# Mutational analysis of a minibinder against a PLK1-like kinase

The target is a PLK1-like serine/threonine-protein kinase from Bilateria, possibly a single domain of it: MKKITLLKYFRNYMSEHLLKAGANITPREGDELARLPYLRTWFRTRSAIILHLSNGTVQINFFQDHTKLILCPLMAAVTYIDEKRDFRTYRLSLLEEHGCCRELASRLRYARTMVDKLLSSRSACNRLKASS

The starting design is a 77-residue minibinder: GEESIIELINYLLSLLAQVFEIKAYIQKMKEENEDDEEAQERLERIQEKLNEFAIFLYDRIQDIFMEEFGLSDEDID

The two are predicted to dock like this:
Amino acid sequence: MKKITLLKYFRNYMSEHLLKAGANITPREGDELARLPYLRTWFRTRSAIILHLSNGTVQINFFQDHTKLILCPLMAAVTYIDEKRDFRTYRLSLLEEHGCCRELASRLRYARTMVDKLLSSRSACNRLKASS
Amino acid sequence: GEESIIELINYLLSLLAQVFEIKAYIQKMKEENEDDEEAQERLERIQEKLNEFAIFLYDRIQDIFMEEFGLSDEDID
Repeated sequence: MKKITLLKYFRNYMSEHLLKAGANITPREGDELARLPYLRTWFRTRSAIILHLSNGTVQINFFQDHTKLILCPLMAAVTYIDEKRDFRTYRLSLLEEHGCCRELASRLRYARTMVDKLLSSRSACNRLKASS
Repeated sequence: GEESIIELINYLLSLLAQVFEIKAYIQKMKEENEDDEEAQERLERIQEKLNEFAIFLYDRIQDIFMEEFGLSDEDID
């Protein structure tokens, strides 16, 4: 799959979830915390734990190298925390224009598979139990 | 039980959300003060601390899942 198609996938994800989540959080009335995200669902694979939040954020913690990938519809951005603890946030539009490095692209390909699982599963939290 | 653990996780996630809001504000201040080198250095130090705190929170959330839901690295099959 080409990188352009991969990034288009995440653009579509973010714009759809921003619209749905924005209906719940667009009015920032009174600075109340009622709009703060909560855990909607989660699961574990051999490589990572995946969290899906009520505001559309997807957080992936990779066990082996301690890297983290955060897809944030509210920012229209991808945050990648690498093994050296470098914290970098990339606007998706800039990734679409300039491309992304091989490491980030590999993480994003994994994330798409995880997002596909999240979107195809409506009836279960904790789909992956302790036994795998 | 599980409800109190999920409440703790949600609290940590809310802190992360607030960290990201603060980071966005700091970035806006950097853009508004491009010519002030001392302001840039102070704002960058604040960003570094926010990044460290965010990583701490992400790691604590993972630790909670590993400890409280019986997940372990030995799930290799």

The site is a sheet of target strands where hydrophobic Trp42, Ile49, Leu51, Ile70, Ile81 and Phe87 lie among polar Gln59 and Asn61 and basic Arg44, Lys68 and Arg85. Binder helix 2 crosses this sheet, while helix 1 also meets the target loop around Leu39. All structures and binding effects described here are computed rather than measured.

## Trial 1: N10R + S72D

In helix 1, binder Asn10 rests against target Tyr38 and hydrogen-bonds to the Leu39 backbone; binder loop residue Ser72 grazes target Arg44. In summary, the pair is a large predicted setback, and the starting design stays. The variant cannot be placed reliably, possibly because arginine is too long to reproduce asparagine's backbone bond.

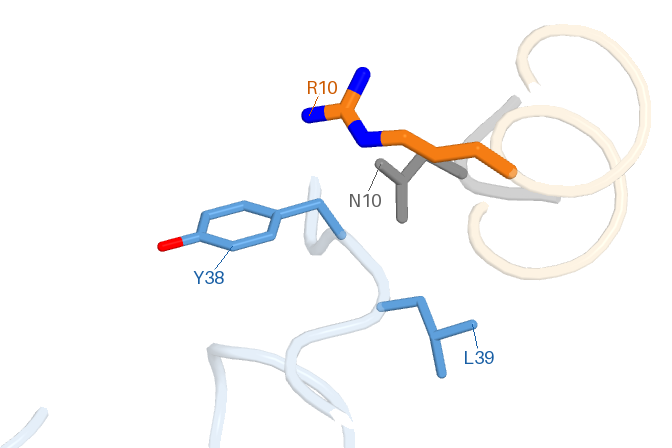
N10R with target Tyr38 and Leu39, showing the old side chain in gray, the new in orange and target residues in blue. Each close-up shows one of several predicted models, with close polar atoms joined by dashes; some don't hold up in repeat predictions, and the text doesn't count them.

## Trial 2: Y58M + F65L

In helix 2, binder Tyr58 contacts target Gln59, Asn61, Lys68, Ile70 and Ile81, while binder Phe65 covers target Trp42, Ile49 and Leu51. With Y58M + F65L, predicted binding comes out stronger than for the starting design, and both mutations are carried forward. Met58 trades target Gln59 and Asn61 for Phe87, and Leu65 adds target Leu39. Binder Phe20, Gln62 and Met66 also gain contacts, although Leu71 and Asp75 lose interactions with target Arg44. Slimmer side chains may let the helices settle better.

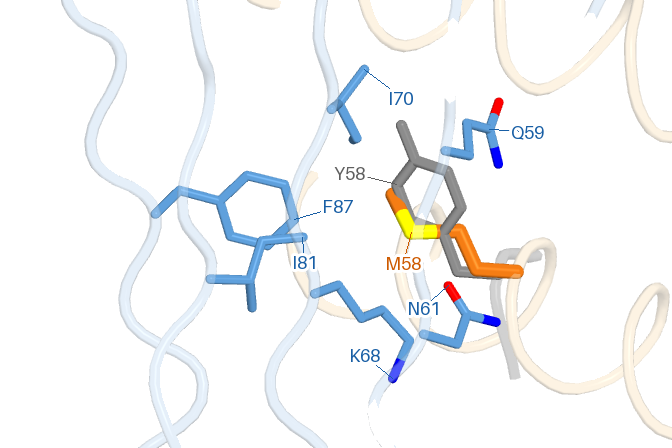
Y58M among target Gln59, Asn61, Lys68, Ile70, Ile81 and Phe87.

## Trial 3: N51Y + I55E

In helix 2, binder Asn51 touches target Phe87, and binder Ile55 nestles among target Ile81, Arg85 and Phe87. Of the variant and the best design so far, the latter is predicted to bind far better. Tyr51 still meets Phe87, while Glu55 forms salt bridges with target Lys68 and Arg85 but leaves Ile81 and Phe87. Charge pairing probably cannot repay the lost hydrophobic burial.

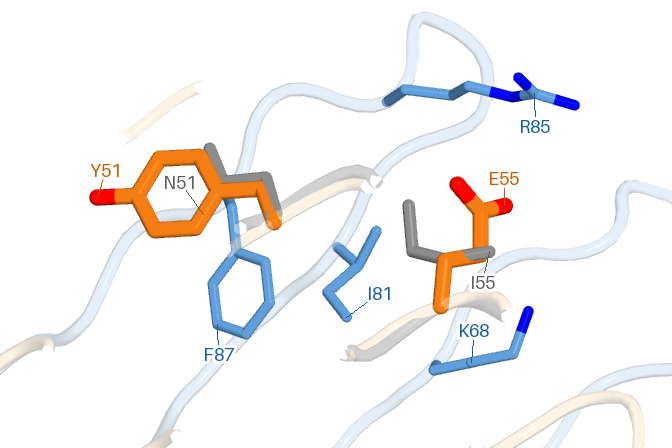
I55E and N51Y beside target Lys68, Ile81, Arg85 and Phe87.

## Trial 4: E21M + N51G

Binder Glu21, in helix 1, has no lasting target contact, whereas binder Asn51 leans on target Phe87. If tested, this variant is expected to come out about level with the best design so far, which stays. Met21 remains unengaged, Gly51 only brushes Phe87, and binder Ile55 and Met58 lose that ring. The Asn51 side chain appears dispensable.

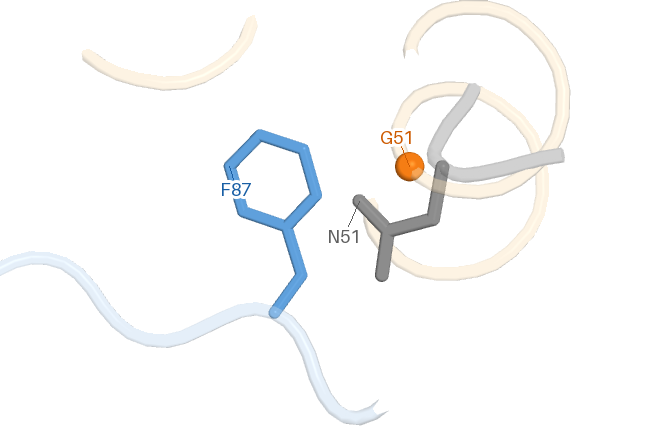
N51G next to target Phe87.

## Trial 5: L13N + E52H

Binder Leu13, in helix 1, lies against target Leu39 and Leu53; binder Glu52, in helix 2, skims target Arg85. The modelled interaction suffers, and the pair is dropped. Asn13 retains only Leu53, and His52 has no stable partner. Placing an amide against two leucines is the likelier cost.

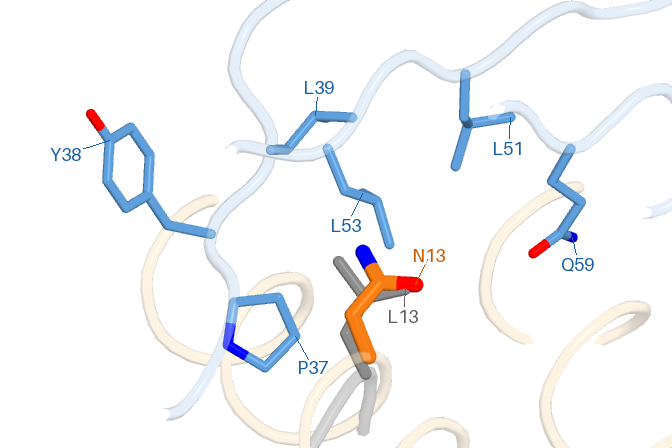
L13N amid target residues including Tyr38, Leu39 and Leu53.

## Trial 6: D59W + Q62V

In helix 2, binder Asp59 forms a salt bridge with target Lys68, while binder Gln62 hydrogen-bonds to target Asn61 and touches Ile49 and Phe63. The prediction amounts to a severe setback, so neither mutation is kept. No dependable bound structure emerges, plausibly because neither new side chain can reproduce those polar bonds.

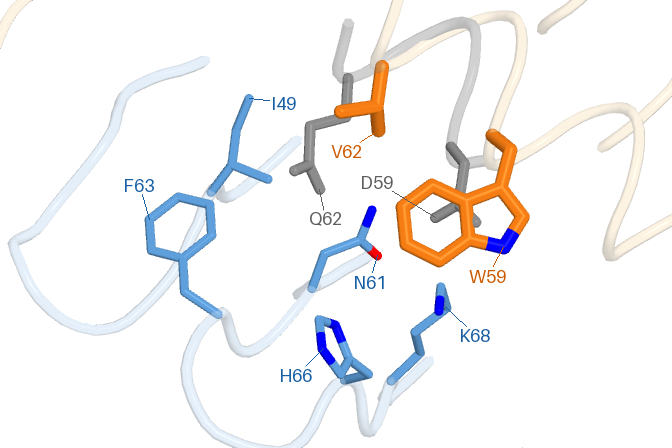
Q62V and D59W near target Ile49, Asn61, Phe63 and Lys68.

## Trial 7: N51L + M66D

Binder Asn51 borders target Phe87, and binder Met66, further along helix 2, lies across target Arg44 and Ile49. With these mutations, computed binding is far weaker than for the best design so far. Leu51 keeps Phe87. Asp66 pairs with Arg44 but gives up Ile49, and binder Leu65 loses target Leu51. A short, charged side chain probably disrupts this hydrophobic cluster.

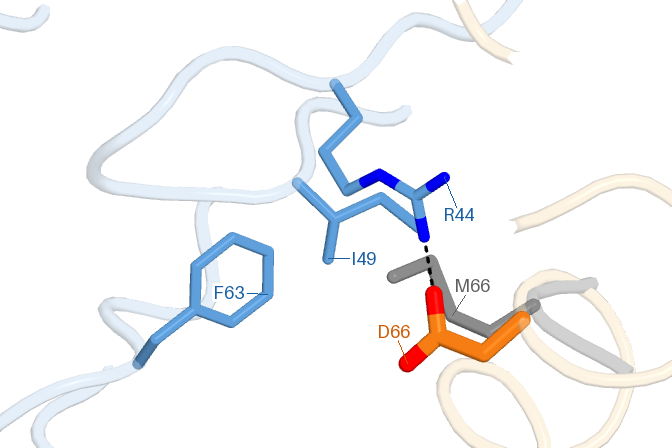
M66D with target Arg44, Ile49 and Phe63.

## Trial 8: M58L + E74D

Binder Met58 reaches target Lys68, Ile70, Ile81 and Phe87; binder loop residue Glu74 just reaches target Phe43. Between the variant and the best design so far, neither is the clearly better predicted binder, so nothing changes. Leu58 keeps Lys68 and Ile70 and gains a backbone hydrogen bond to target Asn61, perhaps offsetting its reduced packing. Asp74 makes no persistent contact.

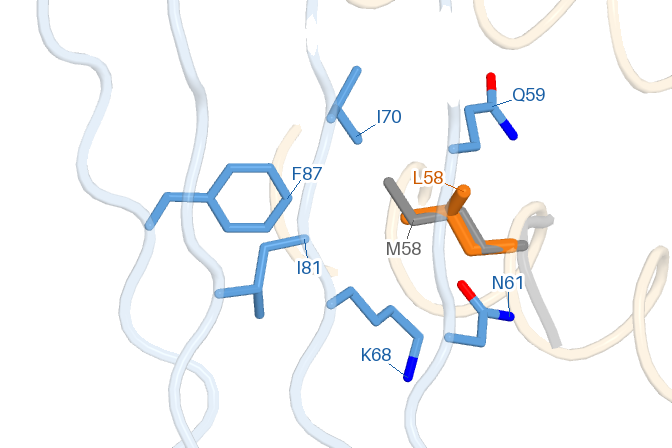
M58L among target residues including Asn61, Lys68 and Ile70.

## Trial 9: K23R + E52D

Binder Lys23, in helix 1, rests on target Phe87, and binder Glu52 lightly touches target Arg85. In a test, the variant would be expected to roughly match the best design so far, which is retained. Arg23 preserves the ring contact and Asp52 forms a salt bridge with Arg85, while binder Met58 loses Phe87. These changes may cancel.

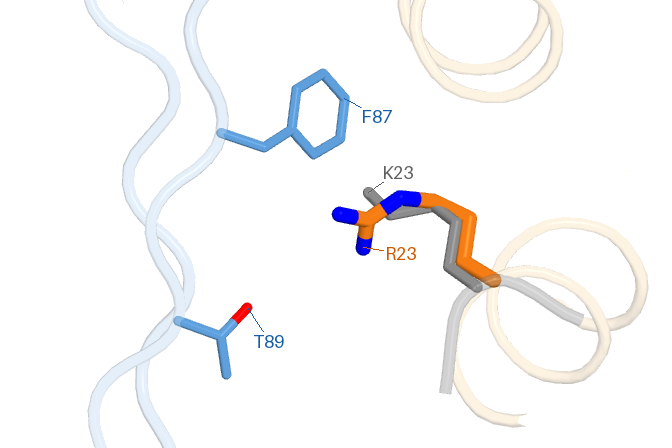
K23R beside target Phe87 and Thr89.

## Trial 10: E21D + E52K

Binder Glu21 does not hold the target, and binder Glu52 only grazes target Arg85. The predicted interaction is essentially unaffected, and the pair is not adopted. Neither new residue engages the target steadily. Tolerance of a charge reversal suggests that position 52 contributes little.

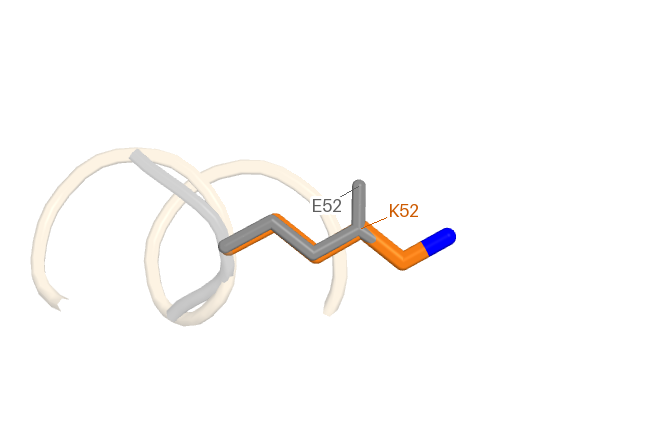
E52K, with no target residue near enough to draw.

## Trial 11: L16A + D59L

Binder Leu16, in helix 1, brushes target Gln59, while binder Asp59 pairs with target Lys68. Overall, this is a large computed setback, and both mutations are discarded. The variant has no reliable placement. Both trials that remove Asp59 end this way, which implicates its salt bridge, although neither isolates it.

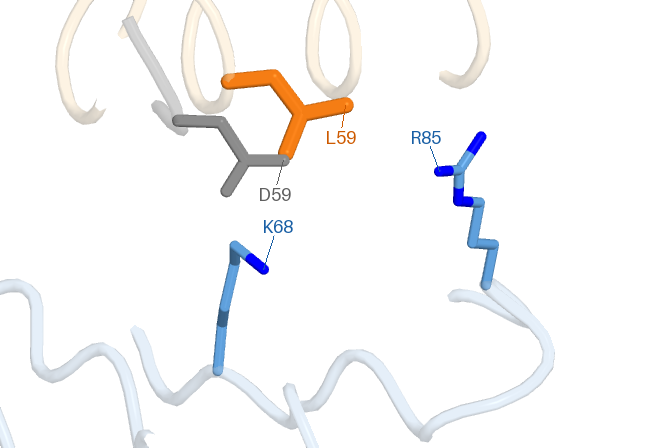
D59L with target Lys68 and Arg85.

## Trial 12: A54Q + Q62E

Binder Ala54, in helix 2, abuts target Phe87; binder Gln62 meets target Ile49, Asn61 and Phe63. With this pair, predicted binding comes out weaker than for the best design so far. Both new residues keep these partners, but binder Phe20 shifts from target Ile70 and Phe87 to Met75, and binder Lys23 also loses Phe87. The larger Gln54 may crowd its neighbours, or Glu62 may pay for burying a charge.

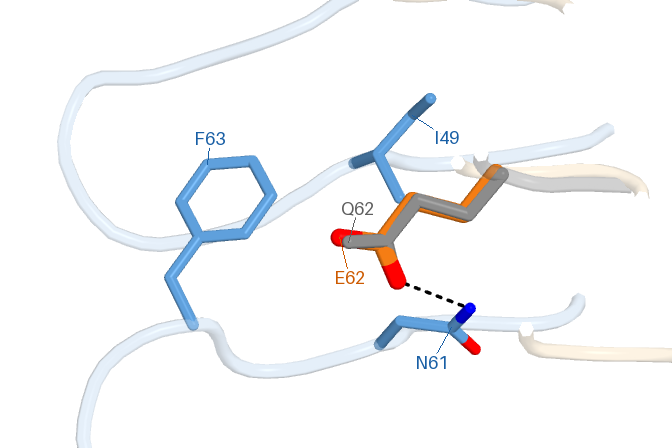
Q62E against target Ile49, Asn61 and Phe63.

## Trial 13: D73Y + E74M

In the binder's terminal loop, Asp73 touches target Trp42, and Glu74 skims target Phe43. Of the variant and the best design so far, neither is predicted to bind appreciably better, so the latter stays. Tyr73 lies against target Arg44, which Met74 scarcely reaches. One peripheral contact seems to replace another.

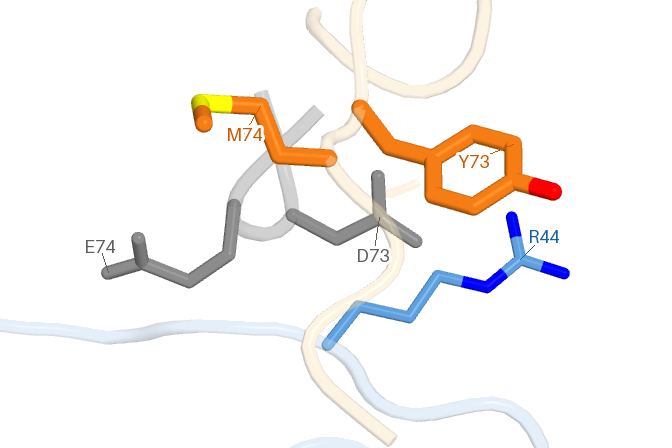
D73Y and E74M near target Arg44, with the old binder superimposed on the new pose.

## Trial 14: L16Q + M58N

Binder Leu16 makes marginal contact with target Gln59, and binder Met58 sits among target Lys68, Ile70, Ile81 and Phe87. If tested, the variant is expected to finish about even with the best design so far, and it is not kept. Gln16 hydrogen-bonds to Gln59, and Asn58 to target Gln59, Asn61 and Lys68. These bonds may compensate for lost packing where polar and hydrophobic surfaces meet.

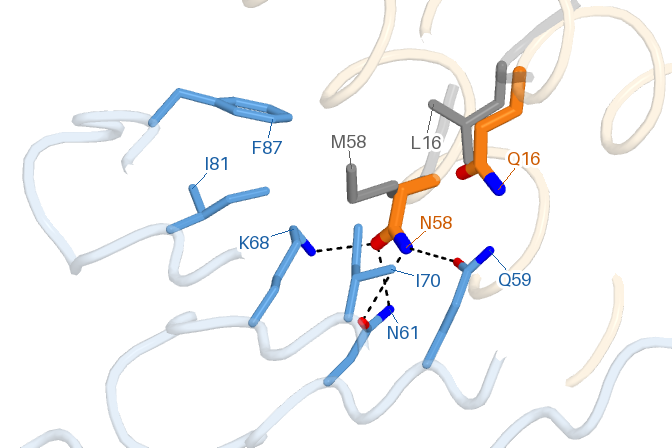
M58N and L16Q with target residues including Gln59, Asn61 and Lys68.

## Trial 15: M66L + D73I

Binder Met66 contacts target Arg44 and Ile49, and binder Asp73 contacts target Trp42. The modelled interaction benefits, and the variant becomes the best design so far. Leu66 adds target Phe63, while Ile73 lies along target Arg44, Thr45 and Arg46. Branched hydrophobic side chains may fit this region more closely, although their contributions cannot be separated.

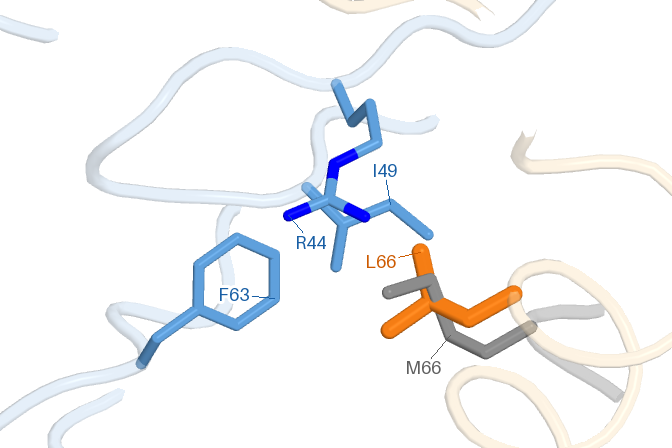
M66L beside target Arg44, Ile49 and Phe63.

## Trial 16: I55N + L66V

Binder Ile55 touches target Ile81, Arg85 and Phe87, and binder Leu66 spans target Arg44, Ile49 and Phe63. In sum, the pair is a major predicted setback and is dropped. Asn55 hydrogen-bonds to the Arg85 backbone but loses Ile81, Val66 hardly reaches Arg44 and Ile49, and binder Met58 leaves target Ile70. Weakened hydrophobic packing at either mutated position could be responsible.

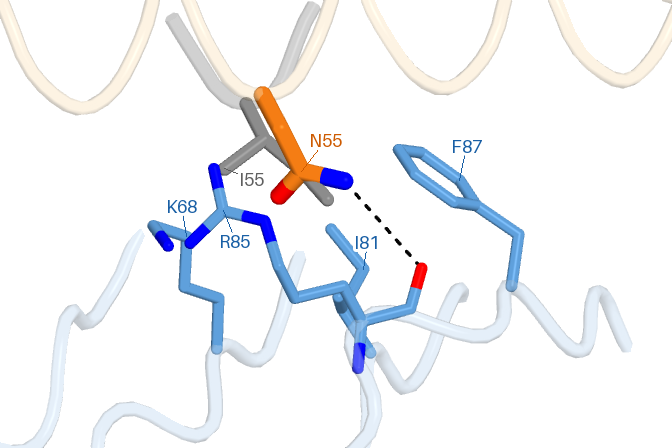
I55N among target Lys68, Ile81, Arg85 and Phe87.

## The final design: Y58M + F65L + M66L + D73I

The best design overall comes from trial 15 and is predicted to bind better than the start: GEESIIELINYLLSLLAQVFEIKAYIQKMKEENEDDEEAQERLERIQEKLNEFAIFLMDRIQDILLEEFGLSIEDID

In its confidently modelled interface, the binder's terminal loop also reaches helical target residues Tyr110, Met114 and Lys117.

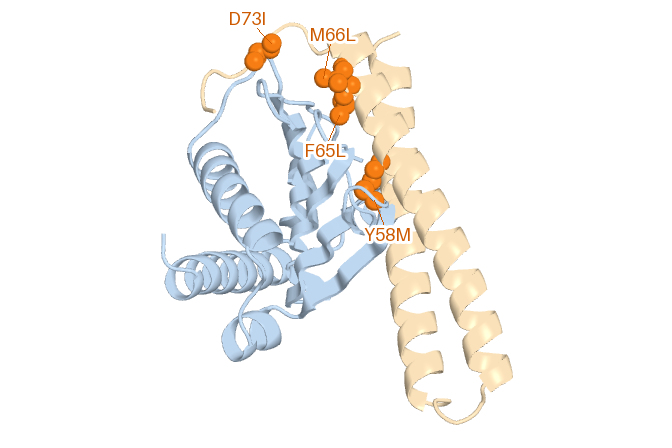
The final complex, with the target pale blue, the binder pale orange and side chains that differ from the start as orange spheres.

## What this target wants from a binder

Because all mutations come in pairs, preferences at single positions remain inferences. The predictions favor aliphatic binder side chains on the target's hydrophobic patches: Leu13 against Leu39 and Leu53, Ile55 against Ile81 and Phe87, Leu65 against Trp42 and Ile49, and Leu66 against Ile49 and Phe63. Binder Ile73 may extend this packing. They also favor keeping binder Asn10, Asp59 and Gln62 as polar partners for the target's Leu39 backbone, Lys68 and Asn61, respectively.

Binder position 58 accepts methionine, leucine or asparagine, and positions 21 and 52 appear permissive. Bulk at binder positions 51 and 54 is suspect. The predictions disfavor polar residues at 13, 55 and 66, or a shortened side chain at 66, even where the variant gains a salt bridge or hydrogen bond.